The surface covered by the antibody is a patch of helices with a few loop residues between them, on a bacterial replicative DNA helicase from Bacteroides, the enzyme that unwinds DNA ahead of the copying machinery. The patch is strongly charged, with arginines and a lysine lying close to several glutamates. Between the charges are smaller greasy spots formed by proline, leucine, alanine and phenylalanine. A binder here had to pair with the charges while still filling the greasy spots. The sequence shown may be only one domain of the protein.

Target sequence: MSEIINPQDAELEEIILGSCLIESKAITLIADILRPEAFYNEKNLEIYATLQSMYRNGQKIDIITVKEELARRGKLEFIGGPYTLAHISGV

The binder was an antibody Fv, with a heavy chain (HC) and a light chain (LC). Residues are numbered sequentially along each chain as shown, not by an antibody numbering scheme.

Starting antibody: VH: EVKLVESGGGLVQPGGSLTLSCATSGFTFSKYEMYWVRQTPEKRLEWVAYIYDLGILTYYSDAVKGRFTISRDNAKNTLFLQMSRLKSEDTAVYYCAREYKRRIDYWGQGTSVTVSS VL: DVVMTQTPLSLPVSLGDQASISCRSSQSLVASGGKTYLHWYLQKPGQSPKLLIYKVSNRASGVPDRFSGSGSGTDFTLKISRVEAEDLGVYFCSQQLRLHTATFGGGTKLEIK

Here is the predicted structure of the unmutated complex.
């Protein structure tokens, strides 16, 4: 039963996303297992949804390409700009 | 040329079901989020449902939540709206719409749904 | 939920006149990144809506420069400097401040007297 959204996994969310930004093969391990709804932080949800889309469309995944794809979607400012991606990749 | 063509509208009784389709062409459908937006007889525009480019995430207005299901088939470049438990207030022209950079940049021609006894 | 209010509901004009349409939101449309997601659509008679102006003041492709948008925060204006017959129809303002949720003004019908 999913009656409560639990925010205590926020640091785990950043570790997952940071792994995908640093190691391009990380997304291949989780893309079929982890759905975007699993993210409690709405900004992290959008970053992951973007990573999934890039993976399914065969796009290269790194900090620069993810930033560009979020900008193309009009969501870069929503997630906090390029600083957010830099922060997450440093965890 | 971007094209969005809705179909499947018609006359239906209250409590009935109907499925709308939107055939898309002229762009890479799998890279775009999509809306269903309806226009009431009073000419008001209301968003109905929203779907992410892979089809994994969906969102619904409160008016239709639990009754309507948005889906997409990216291999066939087609967007769907399954409507159930239809009410008279669901009477509207239903538009398929493409989102680009947090705006709707293309609308289809619309398909008419009438819910009446 | 962001409520969009348009005035007037009907705007009769003569060809060549200036026209001005107001749109007001129940809350600021400025997003955290400083962008304002306020858009205008034109629905010509018998047609579906088409994007006219995006993010307050940017004309969509093919839109003549006689159309201009302005405003900030909660108050926005669409102006047509010289109305032509092809401009007739219903104008809607819209917001997409929150992702995946669009709300629309009630529309303004521009018509020739």
């Amino acid at each position: 039963m999913s009656e409560i959204i639990n925010p205590q996994d926020a640091e785990l969310e950043e570790i997952i996303l940071g792994s995908c930004l640093i190691e391009s093969k990380a997304i291949t391990l989780i893309a079929d297992i982890l759905r975007p709804e699993a993210f409690y932080n709405e900004k992290n949800l959008e970053i992951y949804a973007t990573l999934q889309s890039m993976y399914r469309n065969g796009q290269k995944i790194d900090i620069i390409t993810v930033k560009e794809e979020l900008a193309r979607r009009g969501k870069l400012e929503f997630i906090g700009g390029p600083y957010t991606l830099a922060h997450i990749s440093g965890v | 040329e971007v094209k969005l063509v809705e179909s499947g509208g018609g006359l239906v009784q209250p409590g009935g079901s109907l499925t709308l389709s939107c055939a898309t062409s002229g762009f890479t459908f799998s890279k775009y989020e999509m809306y269903w937006v309806r226009q009431t007889p009073e000419k008001r525009l209301e968003w109905v449902a929203y779907i992410y480019d892979l089809g994994i995430l969906t969102y619904y207005s409160d008016a239709v939540k639990g009754r309507f299901t948005i889906s997409r088939d990216n291999a066939k470049n087609t967007l769907f709206l399954q409507m159930s438990r239809l009410k008279s207030e669901d009477t509207a022209v239903y538009y398929c719409a493409r989102e680009y950079k947090r705006r709707i940049d293309y609308w289809g021609q619309g398909t008419s749904v009438t819910v009446s006894s | 939920d962001v409520v969009m209010t348009q005035t007037p509901l009907s705007l009769p004009v003569s060809l060549g006149d200036q026209a001005s349409i107001s749109c007001r939101s129940s809350q600021s449309l400025v997003a955290s990144g400083g962008k304002t997601y306020l858009h205008w659509y034109l629905q010509k008679p018998g047609q579906s809506p088409k994007l006219l102006i995006y993010k307050v003041s940017n004309r969509a492709s093919g839109v003549p420069d006689r159309f201009s948008g302005s405003g900030s925060g909660t108050d926005f204006t669409l102006k047509i400097s010289r109305v032509e017959a092809e401009d007739l129809g219903v104008y809607f303002c819209s917001q997409q401040l929150r992702l995946h949720t669009a709300t629309f003004g009630g529309g303004t019908k521009l018509e020739i007297k």

Both the structures and the binding outcomes described here were computed from modelled interfaces, not measured in a laboratory. Each variant was compared with the template, meaning the best design so far, and replaced it only if its prediction was better.

In the starting model, the heavy chain covered most of the patch. HC Glu33 and HC Asp53 both formed salt bridges with the target's Arg73, and the second heavy-chain loop (CDR-H2) lay along the helices. The light chain reached the target's Glu77 through LC Lys35, and its Glu46, Lys75 and Phe78 through LC Leu99.

The first variant carried HC Tyr52→Val, in CDR-H2. It was predicted to bind far more weakly, so the template stayed. HC Tyr52 had hydrogen-bonded to the target's Glu46 and packed against Glu46 and Ala49. With valine, the model no longer placed the antibody reliably on the target. Valine is smaller and has no polar group, which probably cost both the packing and the hydrogen bond.

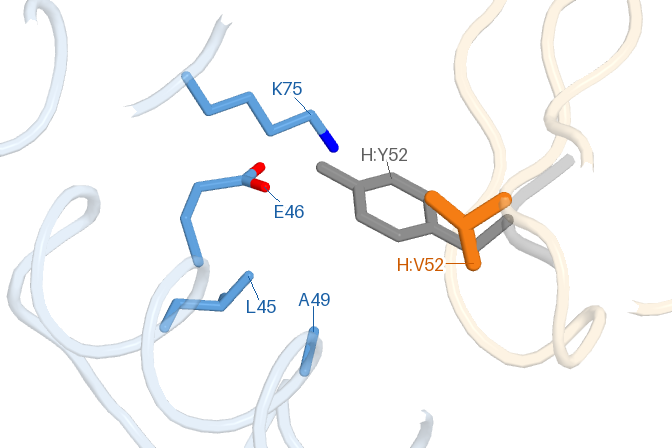
Close-up of HC Tyr52→Val, with the old side chain in gray, the new one in orange and the target's Leu45, Glu46, Ala49 and Lys75 in blue. Only one of the repeated predictions is pictured each time, with dashes for its possible hydrogen bonds; the text counts only contacts that most of the models share.

Next came HC Glu33→Trp, in CDR-H1. The predicted effect was strongly negative, and the template was kept. HC Glu33 had paired its negative charge with the positive charge of the target's Arg73. Tryptophan is bulky and uncharged, so it could not replace that salt bridge, and the predicted complex lost its well-defined arrangement. The lost charge pairing is a likely reason, though the added bulk may have contributed.

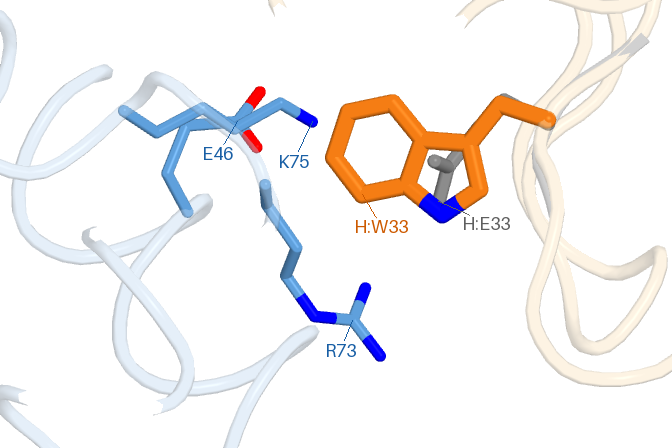
Close-up of HC Glu33→Trp, with the variant laid onto the earlier design's pose and the target's Glu46, Arg73 and Lys75 drawn.

On the light chain, LC Leu99→Phe changed a CDR-L3 residue. This variant underperformed the template in silico, by a plain margin rather than a collapse, and was not carried forward. Phenylalanine still packed against the same three target residues as leucine had: Glu46, Lys75 and Phe78. The neighboring LC Arg98 even gained a salt bridge with the target's Glu42. The contacts therefore do not explain the loss; the larger ring may simply have fitted less well.

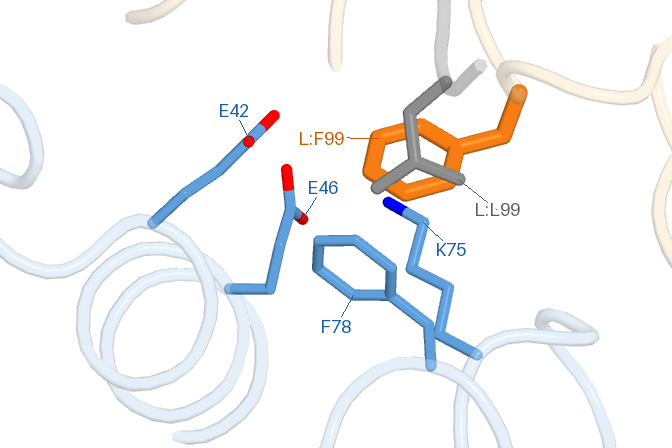
Close-up of LC Leu99→Phe, with the target's Glu42, Glu46, Lys75 and Phe78 drawn.

HC Tyr52 was then revisited with HC Tyr52→Leu. Again the variant was predicted to bind far more weakly, and the template was unchanged. Leucine is greasy and larger than valine, yet the model still found no dependable placement for the antibody. Leucine cannot form the hydrogen bond to the target's Glu46, which suggests that greasy bulk alone was not enough here.

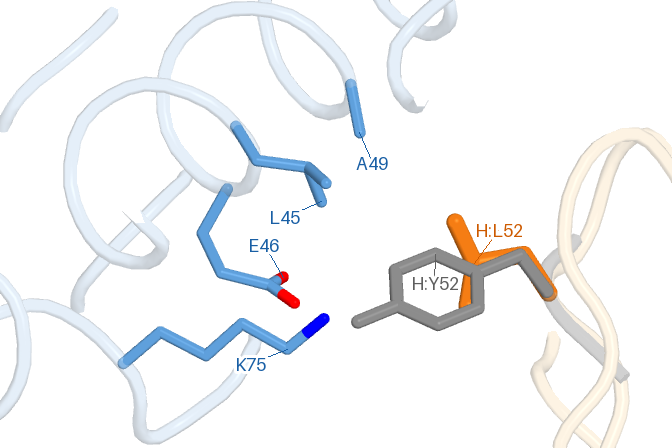
Close-up of HC Tyr52→Leu, with the target's Leu45, Glu46, Ala49 and Lys75 drawn.

The substitution HC Asp53→Arg reversed a charge in CDR-H2. It underperformed the template by a wide margin in silico and was dropped. HC Asp53 had hydrogen-bonded to the target's Ser53 and formed a salt bridge with its Arg73. Arginine would have put a positive charge where the target already had one, and repulsion is the likely reason that the modelled interface lost its definition.

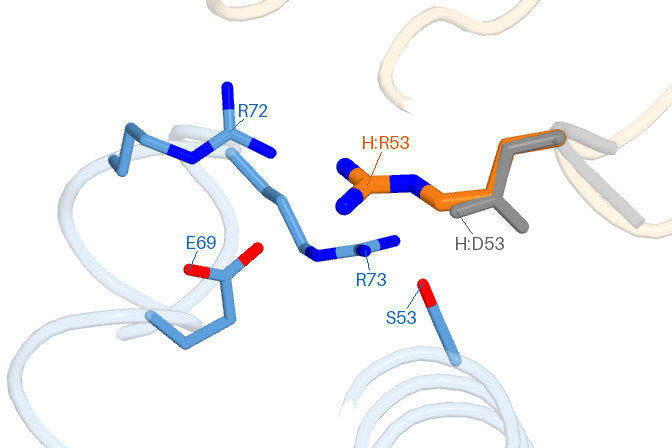
Close-up of HC Asp53→Arg, with the variant laid onto the earlier design's pose and the target's Ser53, Glu69, Arg72 and Arg73 drawn.

HC Tyr52→Phe was the most conservative test of that position, because phenylalanine keeps the ring and lacks only the hydroxyl group. Even so, the predicted effect was strongly negative, and the template stayed in place. The antibody's position on the target again became uncertain. Since the ring was retained, the result points to the hydroxyl, and so to the hydrogen bond with the target's Glu46, as something the ring could not replace.

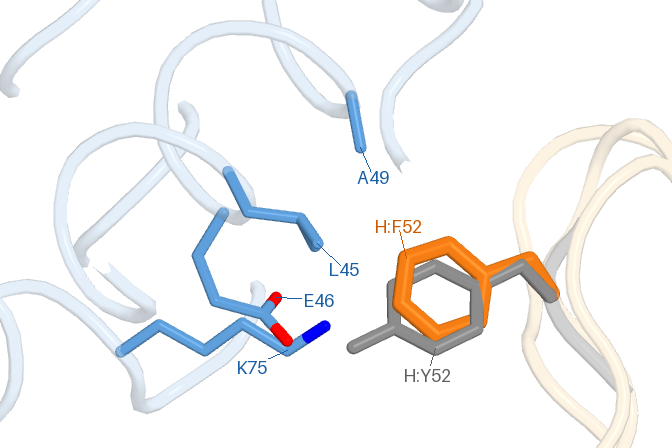
Close-up of HC Tyr52→Phe, with the target's Leu45, Glu46, Ala49 and Lys75 drawn.

Further along CDR-H2, HC Ile56→Val made a greasy side chain slightly smaller. The prediction was essentially unchanged, so the template was kept. Both residues packed against the target's Pro36, and the valine variant also showed a hydrogen bond from its own backbone to Arg35. Valine and isoleucine are similar in shape and polarity, which fits the neutral result.

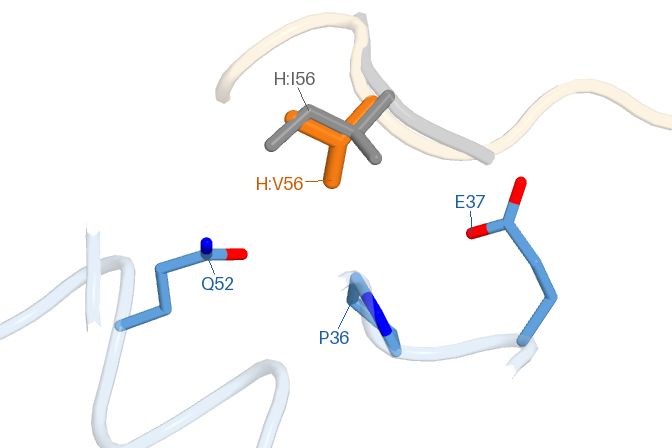
Close-up of HC Ile56→Val, with the target's Pro36, Glu37 and Gln52 drawn.

The neighboring substitution, HC Leu57→Gly, removed a side chain altogether. This variant was predicted to bind far more weakly, and the template was retained. HC Leu57 had packed against the target's Pro36 and Glu37. Glycine has no side chain with which to make that contact, and the model could not settle on an interface without it. The loss of greasy packing is the simplest explanation, although glycine also makes a loop more flexible.

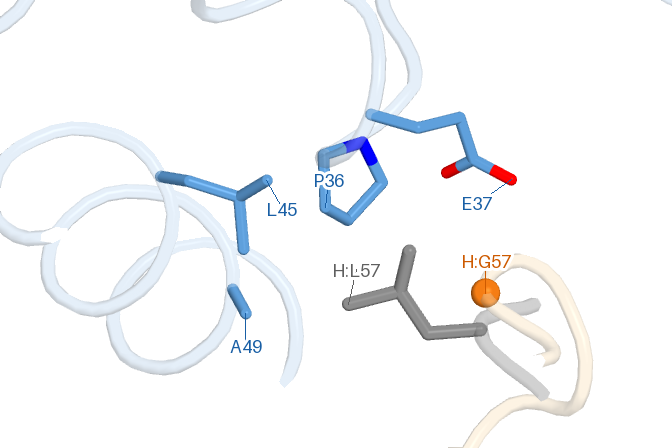
Close-up of HC Leu57→Gly, with the target's Pro36, Glu37, Leu45 and Ala49 drawn.

In CDR-L1, LC Lys35→Val replaced a charged residue with a greasy one. It performed about as well as the template in silico and was not carried forward. The salt bridge from LC Lys35 to the target's Glu77 disappeared, but valine packed against Glu77 and the nearby LC Tyr37 gained a hydrogen bond to it. These new contacts may have offset the lost charge pairing.

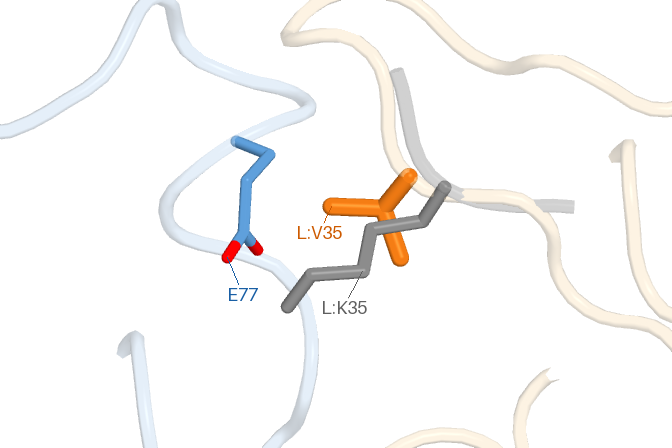
Close-up of LC Lys35→Val, with the target's Glu77 drawn.

HC Leu54→Arg put a long, positively charged side chain at the middle of CDR-H2. The predicted effect was strongly negative, leaving the template as it was. HC Leu54 had packed against the target's Gln52, Ser53 and Arg56. Arginine would have brought a second positive charge close to Arg56, and this probably contributed to the loss of a clear binding arrangement.

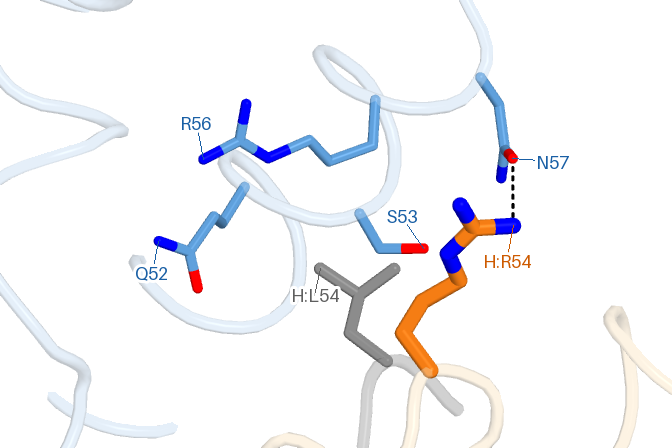
Close-up of HC Leu54→Arg, with the target's Gln52, Ser53, Arg56 and Asn57 drawn.

HC Ser30→Asn altered the edge of CDR-H1. It outperformed the template in silico by a plain margin and became the new template. HC Ser30 had made only marginal contact with the target's Asn57, whereas asparagine hydrogen-bonded to it. The longer polar side chain probably accounts for the gain. It came despite HC Lys31 now lying near the target's Arg72, two positive charges that would be expected to repel.

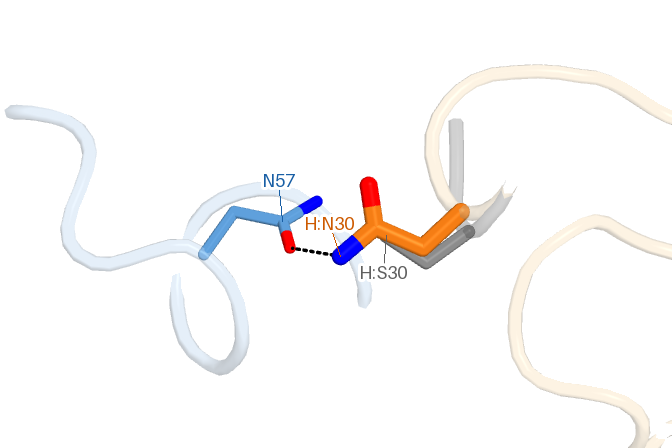
Close-up of HC Ser30→Asn, with the target's Asn57 drawn.

With HC Asn30 in place, LC Lys35→Asn returned to the light-chain position tried earlier with valine. The variant was predicted to bind more tightly, again by a plain margin, and became the template. Lysine had packed against the target's Glu77 and formed a salt bridge with it. Asparagine gave up the salt bridge but kept the packing, and hydrogen-bonded to Glu77 through both its side chain and its backbone. The backbones of LC Gly33 and LC Gly34 and the side chain of LC Tyr37 also gained hydrogen bonds to Glu77. This fuller set of hydrogen bonds plausibly outweighed the single charge pair.

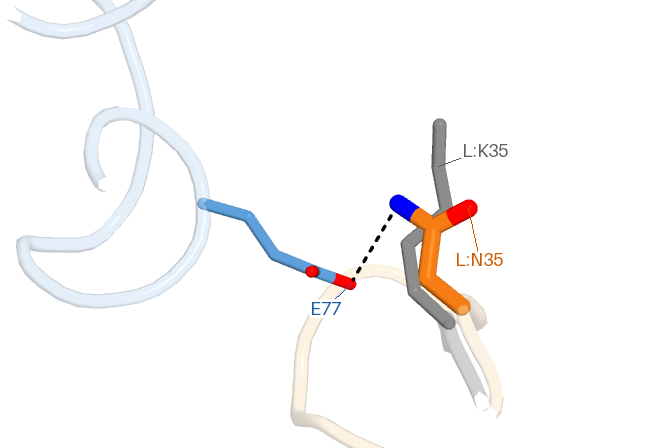
Close-up of LC Lys35→Asn, with the target's Glu77 drawn.

HC Tyr52→His tested a ring that is smaller than tyrosine's but still polar. It underperformed the template by a wide margin in silico and was rejected. Here the model did show contacts, but they had been rearranged. Histidine hydrogen-bonded to the target's Ser53 and to the backbone of Ala49, and the bond to Glu46 was gone. HC Glu33 switched its salt bridge from Arg73 to Lys75, and HC Lys101 lost its packing on Arg72. Polarity and a ring were evidently not enough if they could not preserve tyrosine's original contacts.

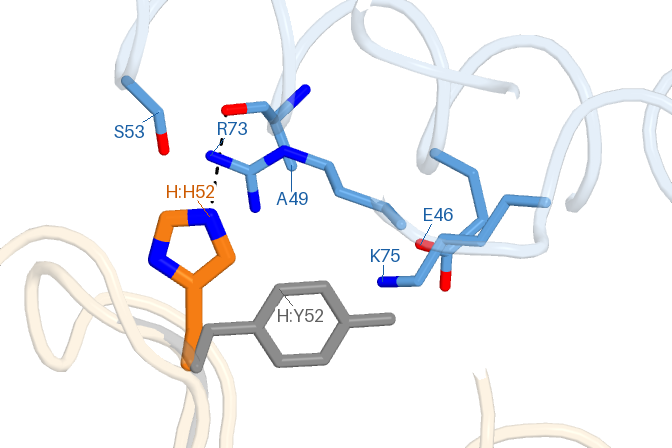
Close-up of HC Tyr52→His, with the target's Glu46, Ala49, Ser53, Arg73 and Lys75 drawn.

In CDR-H3, HC Lys101→Gln exchanged a charged side chain for a neutral polar one. The predicted effect was positive and plain in size, so this variant became the template. HC Lys101 had packed against the target's Arg72 and Gly74. The glutamine side chain instead hydrogen-bonded to the backbone of Ala71 and Arg72. Those bonds, together with the removal of a positive charge beside Arg72, probably explain the improvement.

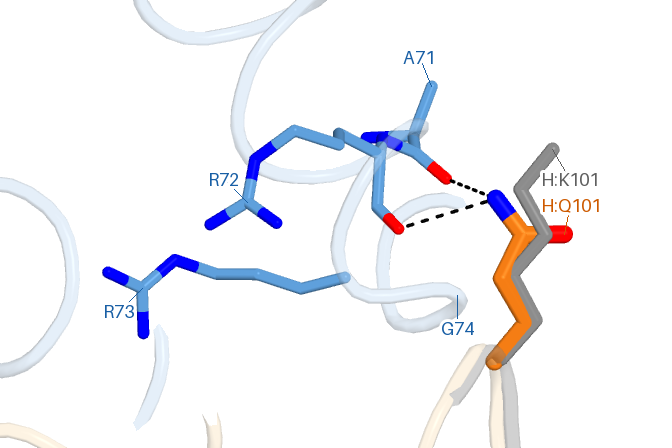
Close-up of HC Lys101→Gln, with the target's Ala71, Arg72, Arg73 and Gly74 drawn.

LC Leu99→Lys placed a charge at the CDR-L3 position where phenylalanine had been tried. It was predicted to bind far more weakly than the template, which therefore stood. Leucine had packed against the target's Glu46, Lys75 and Phe78; with lysine, the model lost confidence in how the two proteins met. A positive charge near Lys75 and the greasy Phe78 was probably unfavorable, even with Glu46 close by.

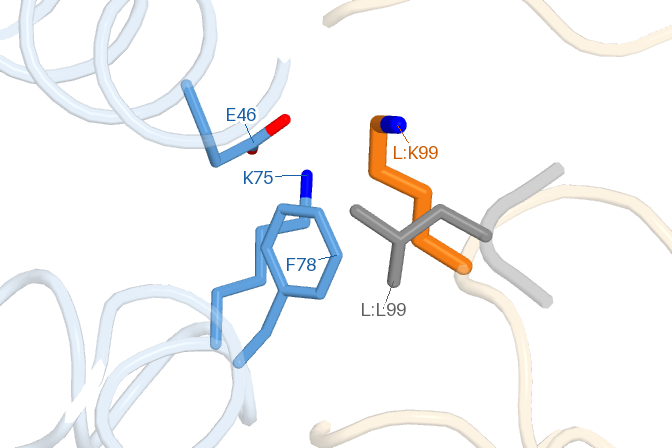
Close-up of LC Leu99→Lys, with the target's Glu46, Lys75 and Phe78 drawn.

The best design overall therefore combined HC Ser30→Asn, LC Lys35→Asn and HC Lys101→Gln. It was predicted to bind far more tightly than the starting antibody, through a confidently modelled interface.

Final antibody: VH: EVKLVESGGGLVQPGGSLTLSCATSGFTFNKYEMYWVRQTPEKRLEWVAYIYDLGILTYYSDAVKGRFTISRDNAKNTLFLQMSRLKSEDTAVYYCAREYQRRIDYWGQGTSVTVSS VL: DVVMTQTPLSLPVSLGDQASISCRSSQSLVASGGNTYLHWYLQKPGQSPKLLIYKVSNRASGVPDRFSGSGSGTDFTLKISRVEAEDLGVYFCSQQLRLHTATFGGGTKLEIK

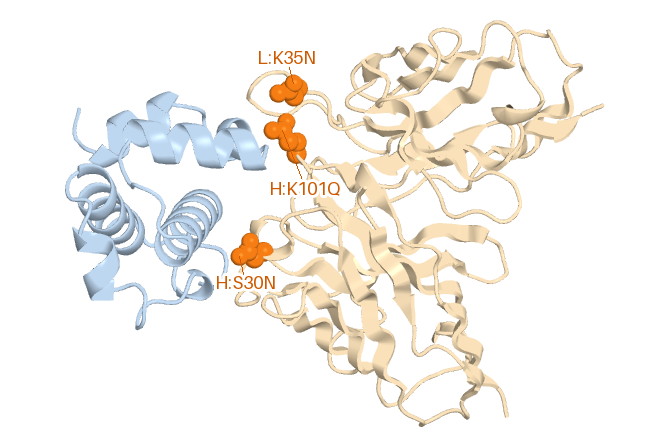
The whole final complex, with the target in pale blue, the binder in pale orange and the side chains that differ from the start shown as orange spheres.

Taken together, the predictions favored a binder that matched each part of this patch with its own kind of side chain. Opposite the target's Glu46 and Ala49, they favored tyrosine at HC 52; valine, leucine, phenylalanine and histidine all fared far worse, so both the ring and its hydroxyl appeared to matter. Near Arg73, they favored the negative charges of HC Glu33 and HC Asp53, and the one replacement tried at each was strongly unfavorable. Along Pro36 and Glu37, a greasy side chain was favored at HC 57, while HC 56 tolerated either isoleucine or valine. HC 54 favored leucine over arginine beside Arg56, and LC 99 favored leucine over both phenylalanine and lysine.

The gains came at the edges of the interface, from neutral polar side chains that could hydrogen-bond: asparagine at HC 30 facing Asn57, asparagine at LC 35 facing Glu77, and glutamine at HC 101 reaching the backbone of Ala71 and Arg72. The predictions advised against adding positive charge near the target's arginines and lysine, and against trimming the greasy contact at HC 57. Most positions were tested with only one or two replacements, so these preferences remain provisional, and whether any of these antibodies really binds is unknown.